# Designing a minibinder against a HigA family antitoxin

The target was a HigA family addiction module antitoxin from Idiomarinaceae.

Target sequence: MRLQMNRVPTHPGTVLLERILKPRQLSLQKAAVNLGVSAKHLSEITRAMKPVTPSMAYRIELATGFSAEMFLRMQIKHDLYQLRQQHFDDVTAIT

Starting binder: FAEGLRRLMRDLKRRGISRSDALLATEDFREAFLEANPGLFSEADEEELDAITARVFYAYYPQ

Backbone model:
Amino acid sequence: MRLQMNRVPTHPGTVLLERILKPRQLSLQKAAVNLGVSAKHLSEITRAMKPVTPSMAYRIELATGFSAEMFLRMQIKHDLYQLRQQHFDDVTAIT
Amino acid sequence: FAEGLRRLMRDLKRRGISRSDALLATEDFREAFLEANPGLFSEADEEELDAITARVFYAYYPQ
């Protein structure tokens, strides 16, 4: 059998939770206040259910010093991986 | 894993790589390690690798 297993790239919300919030012992409720968003929205991001948008990435940069570009690059990588698992029958190459 | 990650961190710190770029590099390192060893690590093992990654990162880029 020649099964090759691919891993989904780390979601930027997972990095926010595991590398930034947890080491600082910040609850989602406290972090949501710092970011100016609802705790529900932040929870969805940290569970990889919602994207880190440019607006959210900038809020995180202002609050934490970790660059918005870092989060957006991670989000792009994650999203493109998922798109590459799909077929697009309606797209032809431009030559 | 842990020693390879420390070597990476020492190299990045010596090169003046930003804290954010270093965090990205640790995620790439961890992802590559897991991809190279498919099916070898449980959920608990991955959580431990996650904890090691955070600990090593902050040893070189404290906040």

All structures and shifts in binding described here were computed, and none was checked by experiment.

## The middle of helix 2 and its neighbours

The first mutant had threonine in place of the binder's Asp28, a helix 2 residue that formed a salt bridge with target Lys77. It ranked far worse than the starting design and could not be placed reliably on the target. Losing the charge pair may have mattered in this particular sequence.

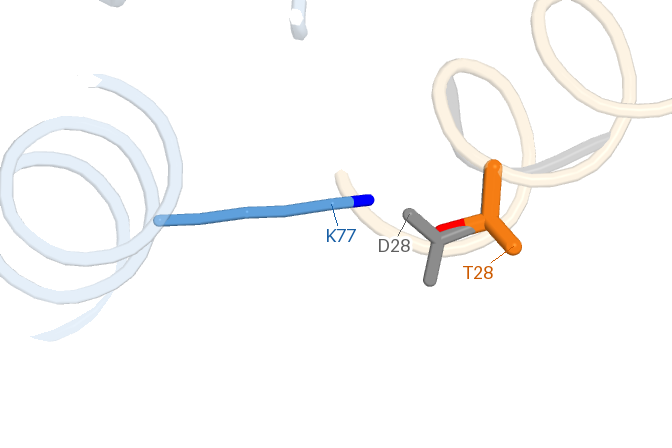
Threonine in place of Asp28, overlaid on the earlier pose near target Lys77, with the old side chain gray, the new one orange and target residues blue. Dashes in these pictures mark polar contacts in a single prediction; the text follows the consensus of the predictions, so the two can differ.

Next came tryptophan in place of Leu23, which nestled among target Val15, Arg19, Phe66 and Met70. Predicted affinity decreased sharply, and no dependable binding mode emerged. The indole ring was probably too bulky for this largely hydrophobic site.

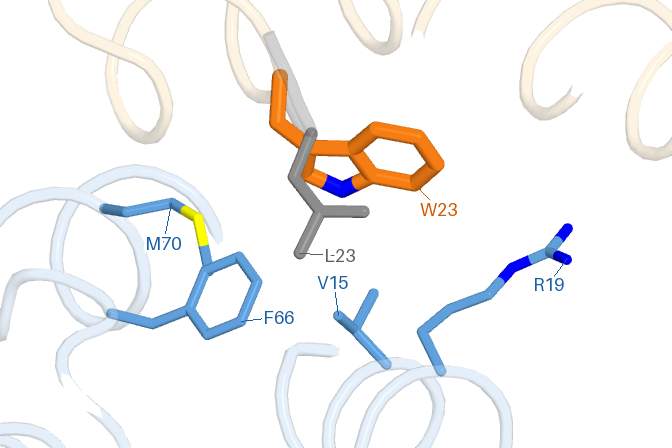
Tryptophan in place of Leu23, with target Val15, Arg19, Phe66 and Met70.

Glutamate in place of Asp28, the partner of target Lys77, was paired with threonine in place of Ala54, which grazed target Glu18 and Arg19 from helix 3. This mutant came out ahead in the prediction and became the running best. Thr54 hydrogen-bonded to target Arg19 and rested against Pro23, whereas Glu28 hardly reached Lys77 and binder Glu27 lost a hydrogen bond to target Thr10. Threonine's hydroxyl and methyl plausibly suited that mixed surface, but neither change was tested alone.

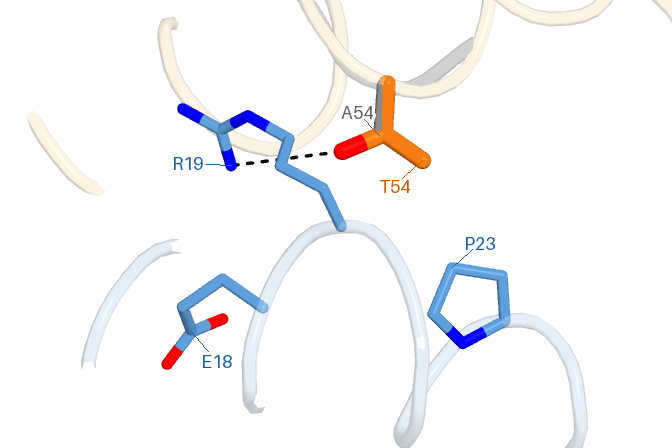
Threonine in place of Ala54, with target Glu18, Arg19 and Pro23.

The following mutant had threonine in place of Glu28, marginally in contact with target Lys77, and methionine in place of Leu40, a loop residue with no lasting contact. It ranked about level with the running best and was set aside. Both positions stayed as peripheral as before, suggesting that this version of the binder needed no acid at position 28.

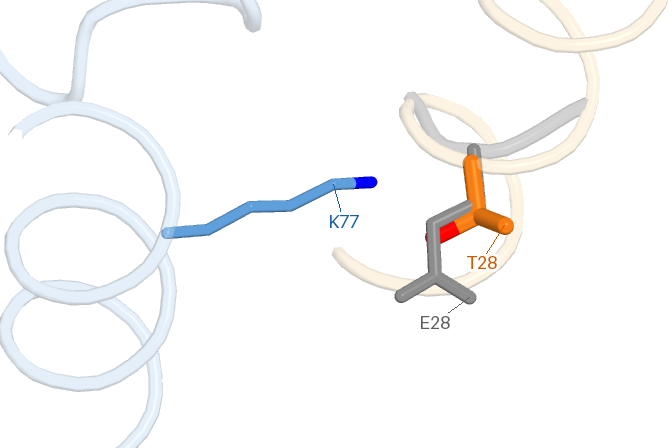
Threonine in place of Glu28, with target Lys77.

## Polar contacts along helices 2 and 3

Lysine in place of Glu27 came with leucine in place of Tyr58. Glu27 had touched target Val15 and paired with Arg19, while Tyr58 lay against target Pro23 and hydrogen-bonded to Arg24 and the Arg19 backbone. The result was a far poorer predicted binder, with no trustworthy placement. Lysine might have repelled the target's arginine, and leucine had no hydroxyl to offer, so either could have been responsible.

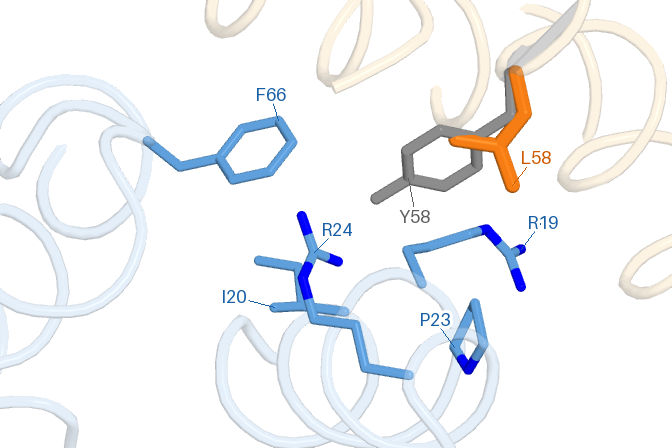
Leucine in place of Tyr58, overlaid on the earlier pose, with target Arg19, Pro23, Arg24 and Phe66.

Another mutant combined asparagine in place of Leu24, which leaned on target Met74, with glutamine in place of Glu31, which bonded to target Thr10 through both backbone and side chain and paired with Lys77. It fell far behind in the prediction, and its bound arrangement was uncertain. A polar amide facing methionine was one plausible cause.

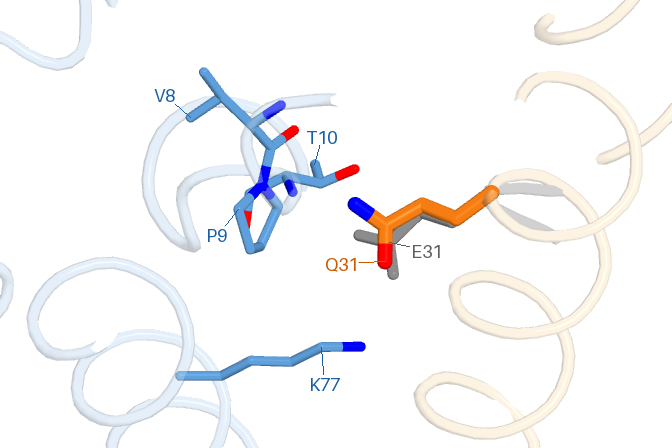
Glutamine in place of Glu31, overlaid on the earlier pose, with target Val8, Pro9, Thr10 and Lys77.

Arginine in place of Glu31 and tryptophan in place of Tyr58 altered the partners of target Thr10 and Lys77, and of Arg19, Pro23 and Arg24, respectively. This mutant ranked worse than the running best. Arg31 turned to target Met5, Pro9 and the Arg7 backbone. Trp58 kept the Arg19 and Pro23 contacts and reached Phe66, but lost Arg24. The new contacts, including several elsewhere on helix 2, apparently did not repay the lost polar ones.

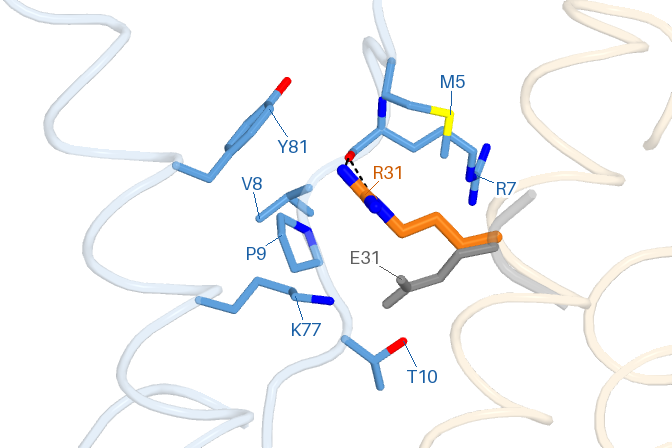
Arginine in place of Glu31, with target Met5, Arg7, Pro9, Thr10 and Lys77.

Alanine in place of Ser20 was tried with glycine in place of Glu35. Ser20 had touched target Met70 and bonded to the Ser67 backbone, and Glu35 had bonded to the backbone of target Asn6 and Arg7. Predicted affinity decreased. Ala20 still met Met70, but Gly35 only brushed the target, and those backbone bonds were gone. Their loss, or glycine's tendency to loosen a helix, could explain the decline.

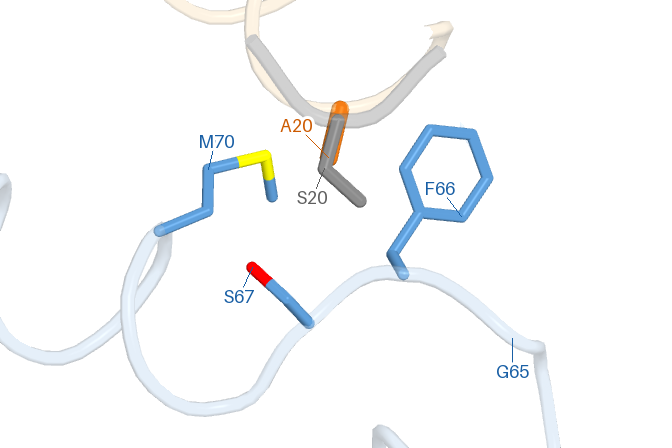
Alanine in place of Ser20, with target Gly65, Phe66, Ser67 and Met70.

Glutamine in place of Glu31, the partner of target Thr10 and Lys77, was then tested alone. The prediction was essentially unchanged, and glutamate stayed. Gln31 bonded to the target's Val8 backbone while binder Glu27 picked up Thr10, which perhaps compensated. This pointed to Asn24 as the main problem in the earlier pair.

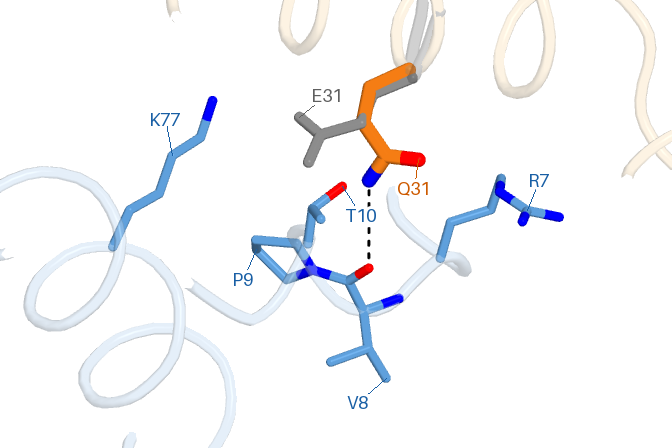
Glutamine in place of Glu31, with target Val8, Thr10 and Lys77.

## Around the target's arginines and methionines

Tyrosine in place of Arg30 accompanied asparagine in place of Asp50. Arg30 had bonded to target Thr10 while sitting near the like charge of target Arg19, with which Asp50 formed a salt bridge. The mutant came out about even in the prediction and was not kept. Tyr30 only skimmed that arginine, whereas Asn50 hydrogen-bonded to it through backbone and side chain. A gain and a loss may have cancelled.

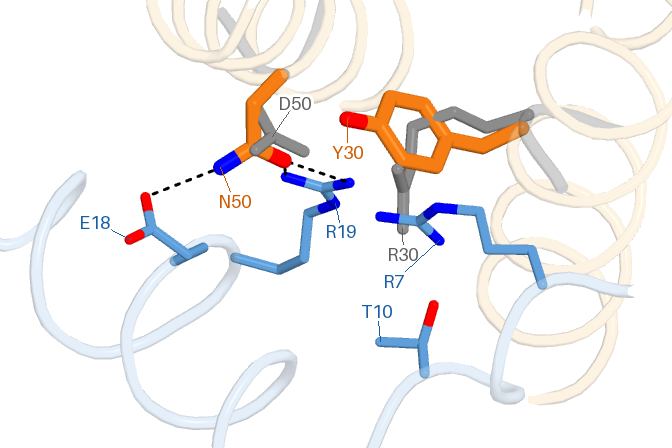
Asparagine in place of Asp50 and tyrosine in place of Arg30, with target Arg7, Thr10, Glu18 and Arg19.

At the binder's C terminus, tyrosine went in place of Gln63, which lightly touched target Arg24. Predicted affinity held about steady, so glutamine remained. The ring settled against Arg24, but packing from a presumably mobile chain end seemed to add little.

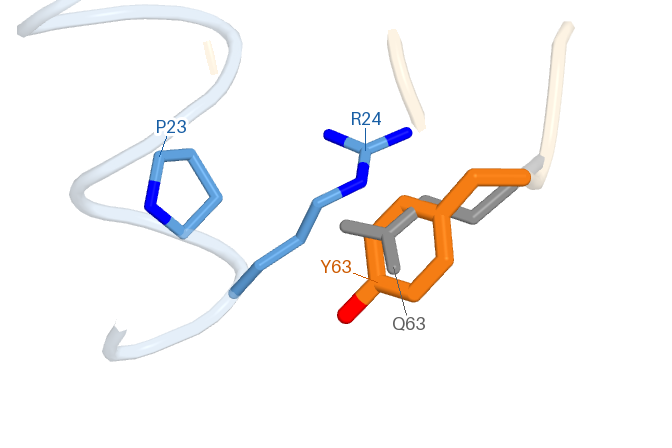
Tyrosine in place of Gln63, with target Pro23 and Arg24.

Isoleucine in place of Leu24, the contact for target Met74, was combined with glutamine in place of Arg30, a partner of target Thr10. This ranked far worse. Ile24 shifted to target Met70, and Gln30 bonded to target Arg19 instead. Since Arg30 had been replaced before without an overall cost, a poor fit of the β-branched isoleucine was the likelier cause, though it was not isolated.

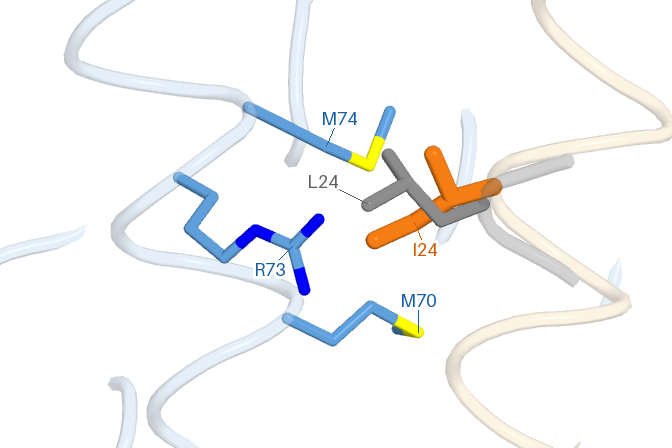
Isoleucine in place of Leu24, with target Met70, Arg73 and Met74.

Next were alanine in place of Leu12, on helix 1 without a stable target contact, and glutamine in place of the binder's own Arg19. That arginine had touched target Phe66 and bonded to the Thr64 backbone, close to the positive target Arg24. The mutant was a better predicted binder, and both changes entered the running best. Gln19 kept Phe66 and bonded to the target's Gly65 backbone. Relief of charge repulsion was a reasonable explanation, although Ala12 may have contributed.

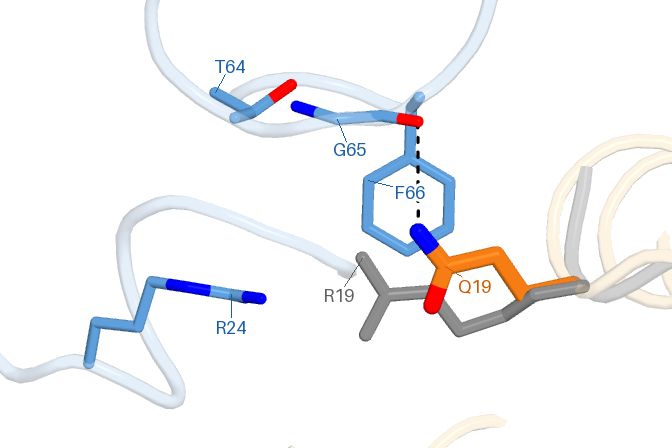
Glutamine in place of binder Arg19, with target Arg24, Thr64, Gly65 and Phe66.

Serine in place of Asp50 revisited the helix 3 salt bridge to target Arg19. Predicted affinity increased, making this the running best. Ser50 held the arginine through backbone and side-chain hydrogen bonds, while binder Thr54 now pressed against it and bonded to the target's Glu18 backbone. A small neutral residue may have let the helix seat more closely. Asn50 had made similar bonds, with any benefit possibly masked by Tyr30.

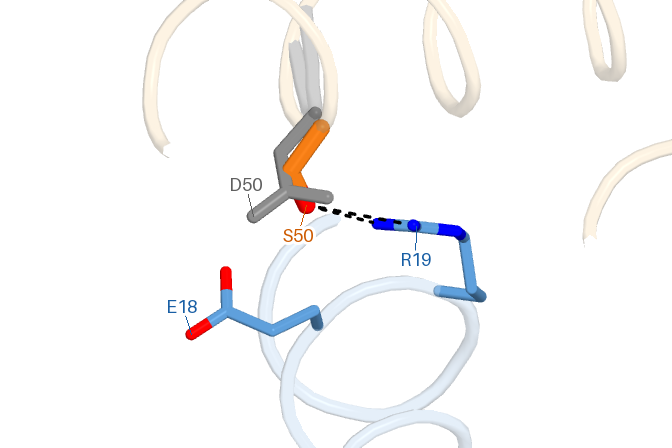
Serine in place of Asp50, with target Glu18 and Arg19.

## The ends and centre of helix 2

Tyrosine in place of Ser20, which contacted target Ser67 and Met70, came with tryptophan in place of Glu35, by then only grazing target Arg7. The pair came out far behind in the prediction and gave no convincing complex. Crowding at the serine's site was a possible reason, though the tryptophan could not be excluded.

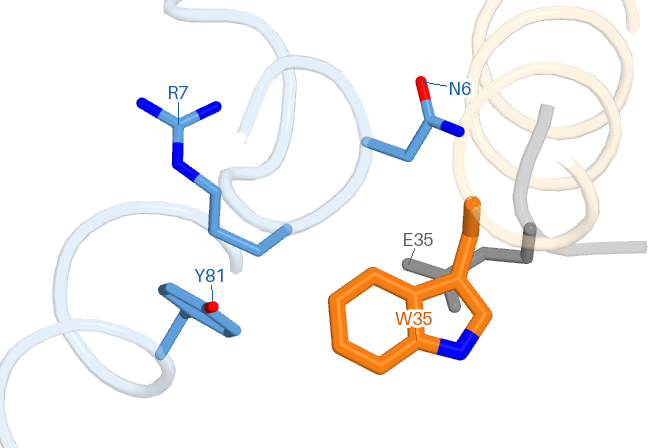
Tryptophan in place of Glu35, with target Asn6, Arg7 and Tyr81.

Leucine in place of Glu27 changed the residue that touched target Val15 and formed a salt bridge with target Arg19. It was a much poorer predicted binder. Leu27 kept Val15 but lost the charge pair. The bonds from binder Arg30 to Thr10, Glu31 to Lys77 and the Ser50 backbone to Arg19 also disappeared, suggesting that this acid organized a wider polar network.

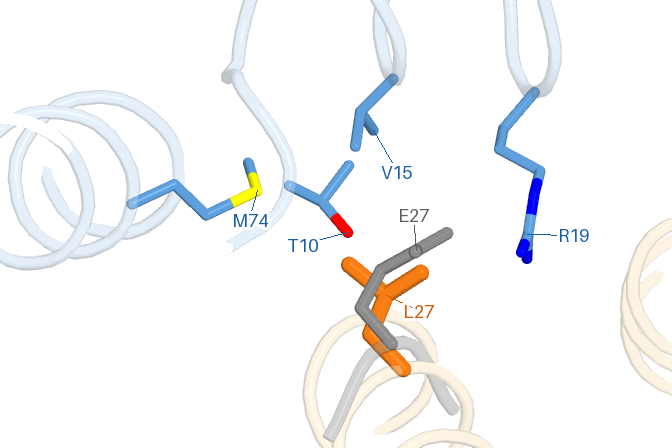
Leucine in place of Glu27, with target Thr10, Val15, Arg19 and Met74.

Phenylalanine in place of Leu23, which sat against target Arg19, Phe66 and Met70, was paired with aspartate in place of Pro38, a loop residue with no consistent contact. The mutant ranked worse. Phe23 added target Val15 and Ile20, and Asp38 only skirted the target, but binder Ser50 lost both bonds to Arg19. The larger ring may have displaced that arginine, or losing proline may have altered the loop.

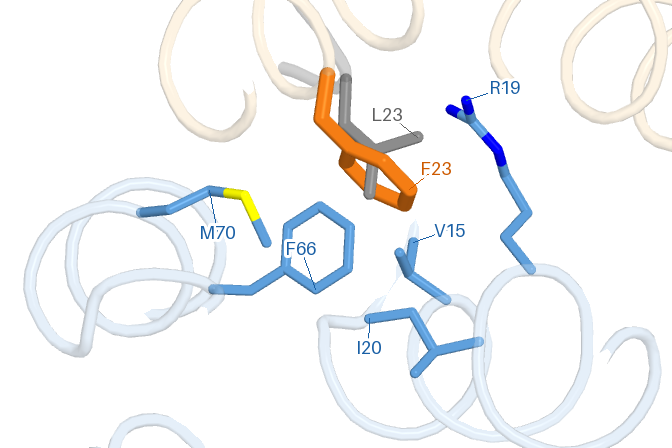
Phenylalanine in place of Leu23, with target Val15, Arg19, Ile20, Phe66 and Met70.

## The whole interface

The overall best carried Ala12, Gln19, Glu28, Ser50 and Thr54. It ranked far better than the start, and its interface was modelled with confidence.

Final binder: FAEGLRRLMRDAKRRGISQSDALLATEEFREAFLEANPGLFSEADEEELSAITTRVFYAYYPQ

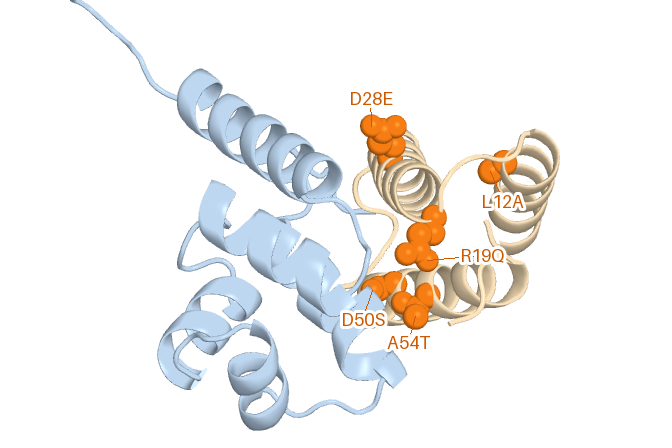
The final complex, with the target pale blue, the binder pale orange and side chains that differ from the start as orange spheres.

The predictions favored leucines at binder positions 23 and 24 against target Phe66, Met70 and Met74. They also favored surrounding target Arg19 with an acid at binder position 27, small hydroxyl-bearing residues at 50 and 54, and tyrosine at 58. Neutral Gln19 and compact Ser20 suited the backbone of the target's Gly65 to Ser67 loop, and binder position 31 accepted glutamate or glutamine.

The clearest things to avoid were tryptophan at 23 and loss of the acid at 27. Paired changes also argued, less directly, against phenylalanine at 23, polar or β-branched residues at 24, replacing Ser20 or Tyr58, and positive charge at 19 or 31 opposite this arginine-rich surface.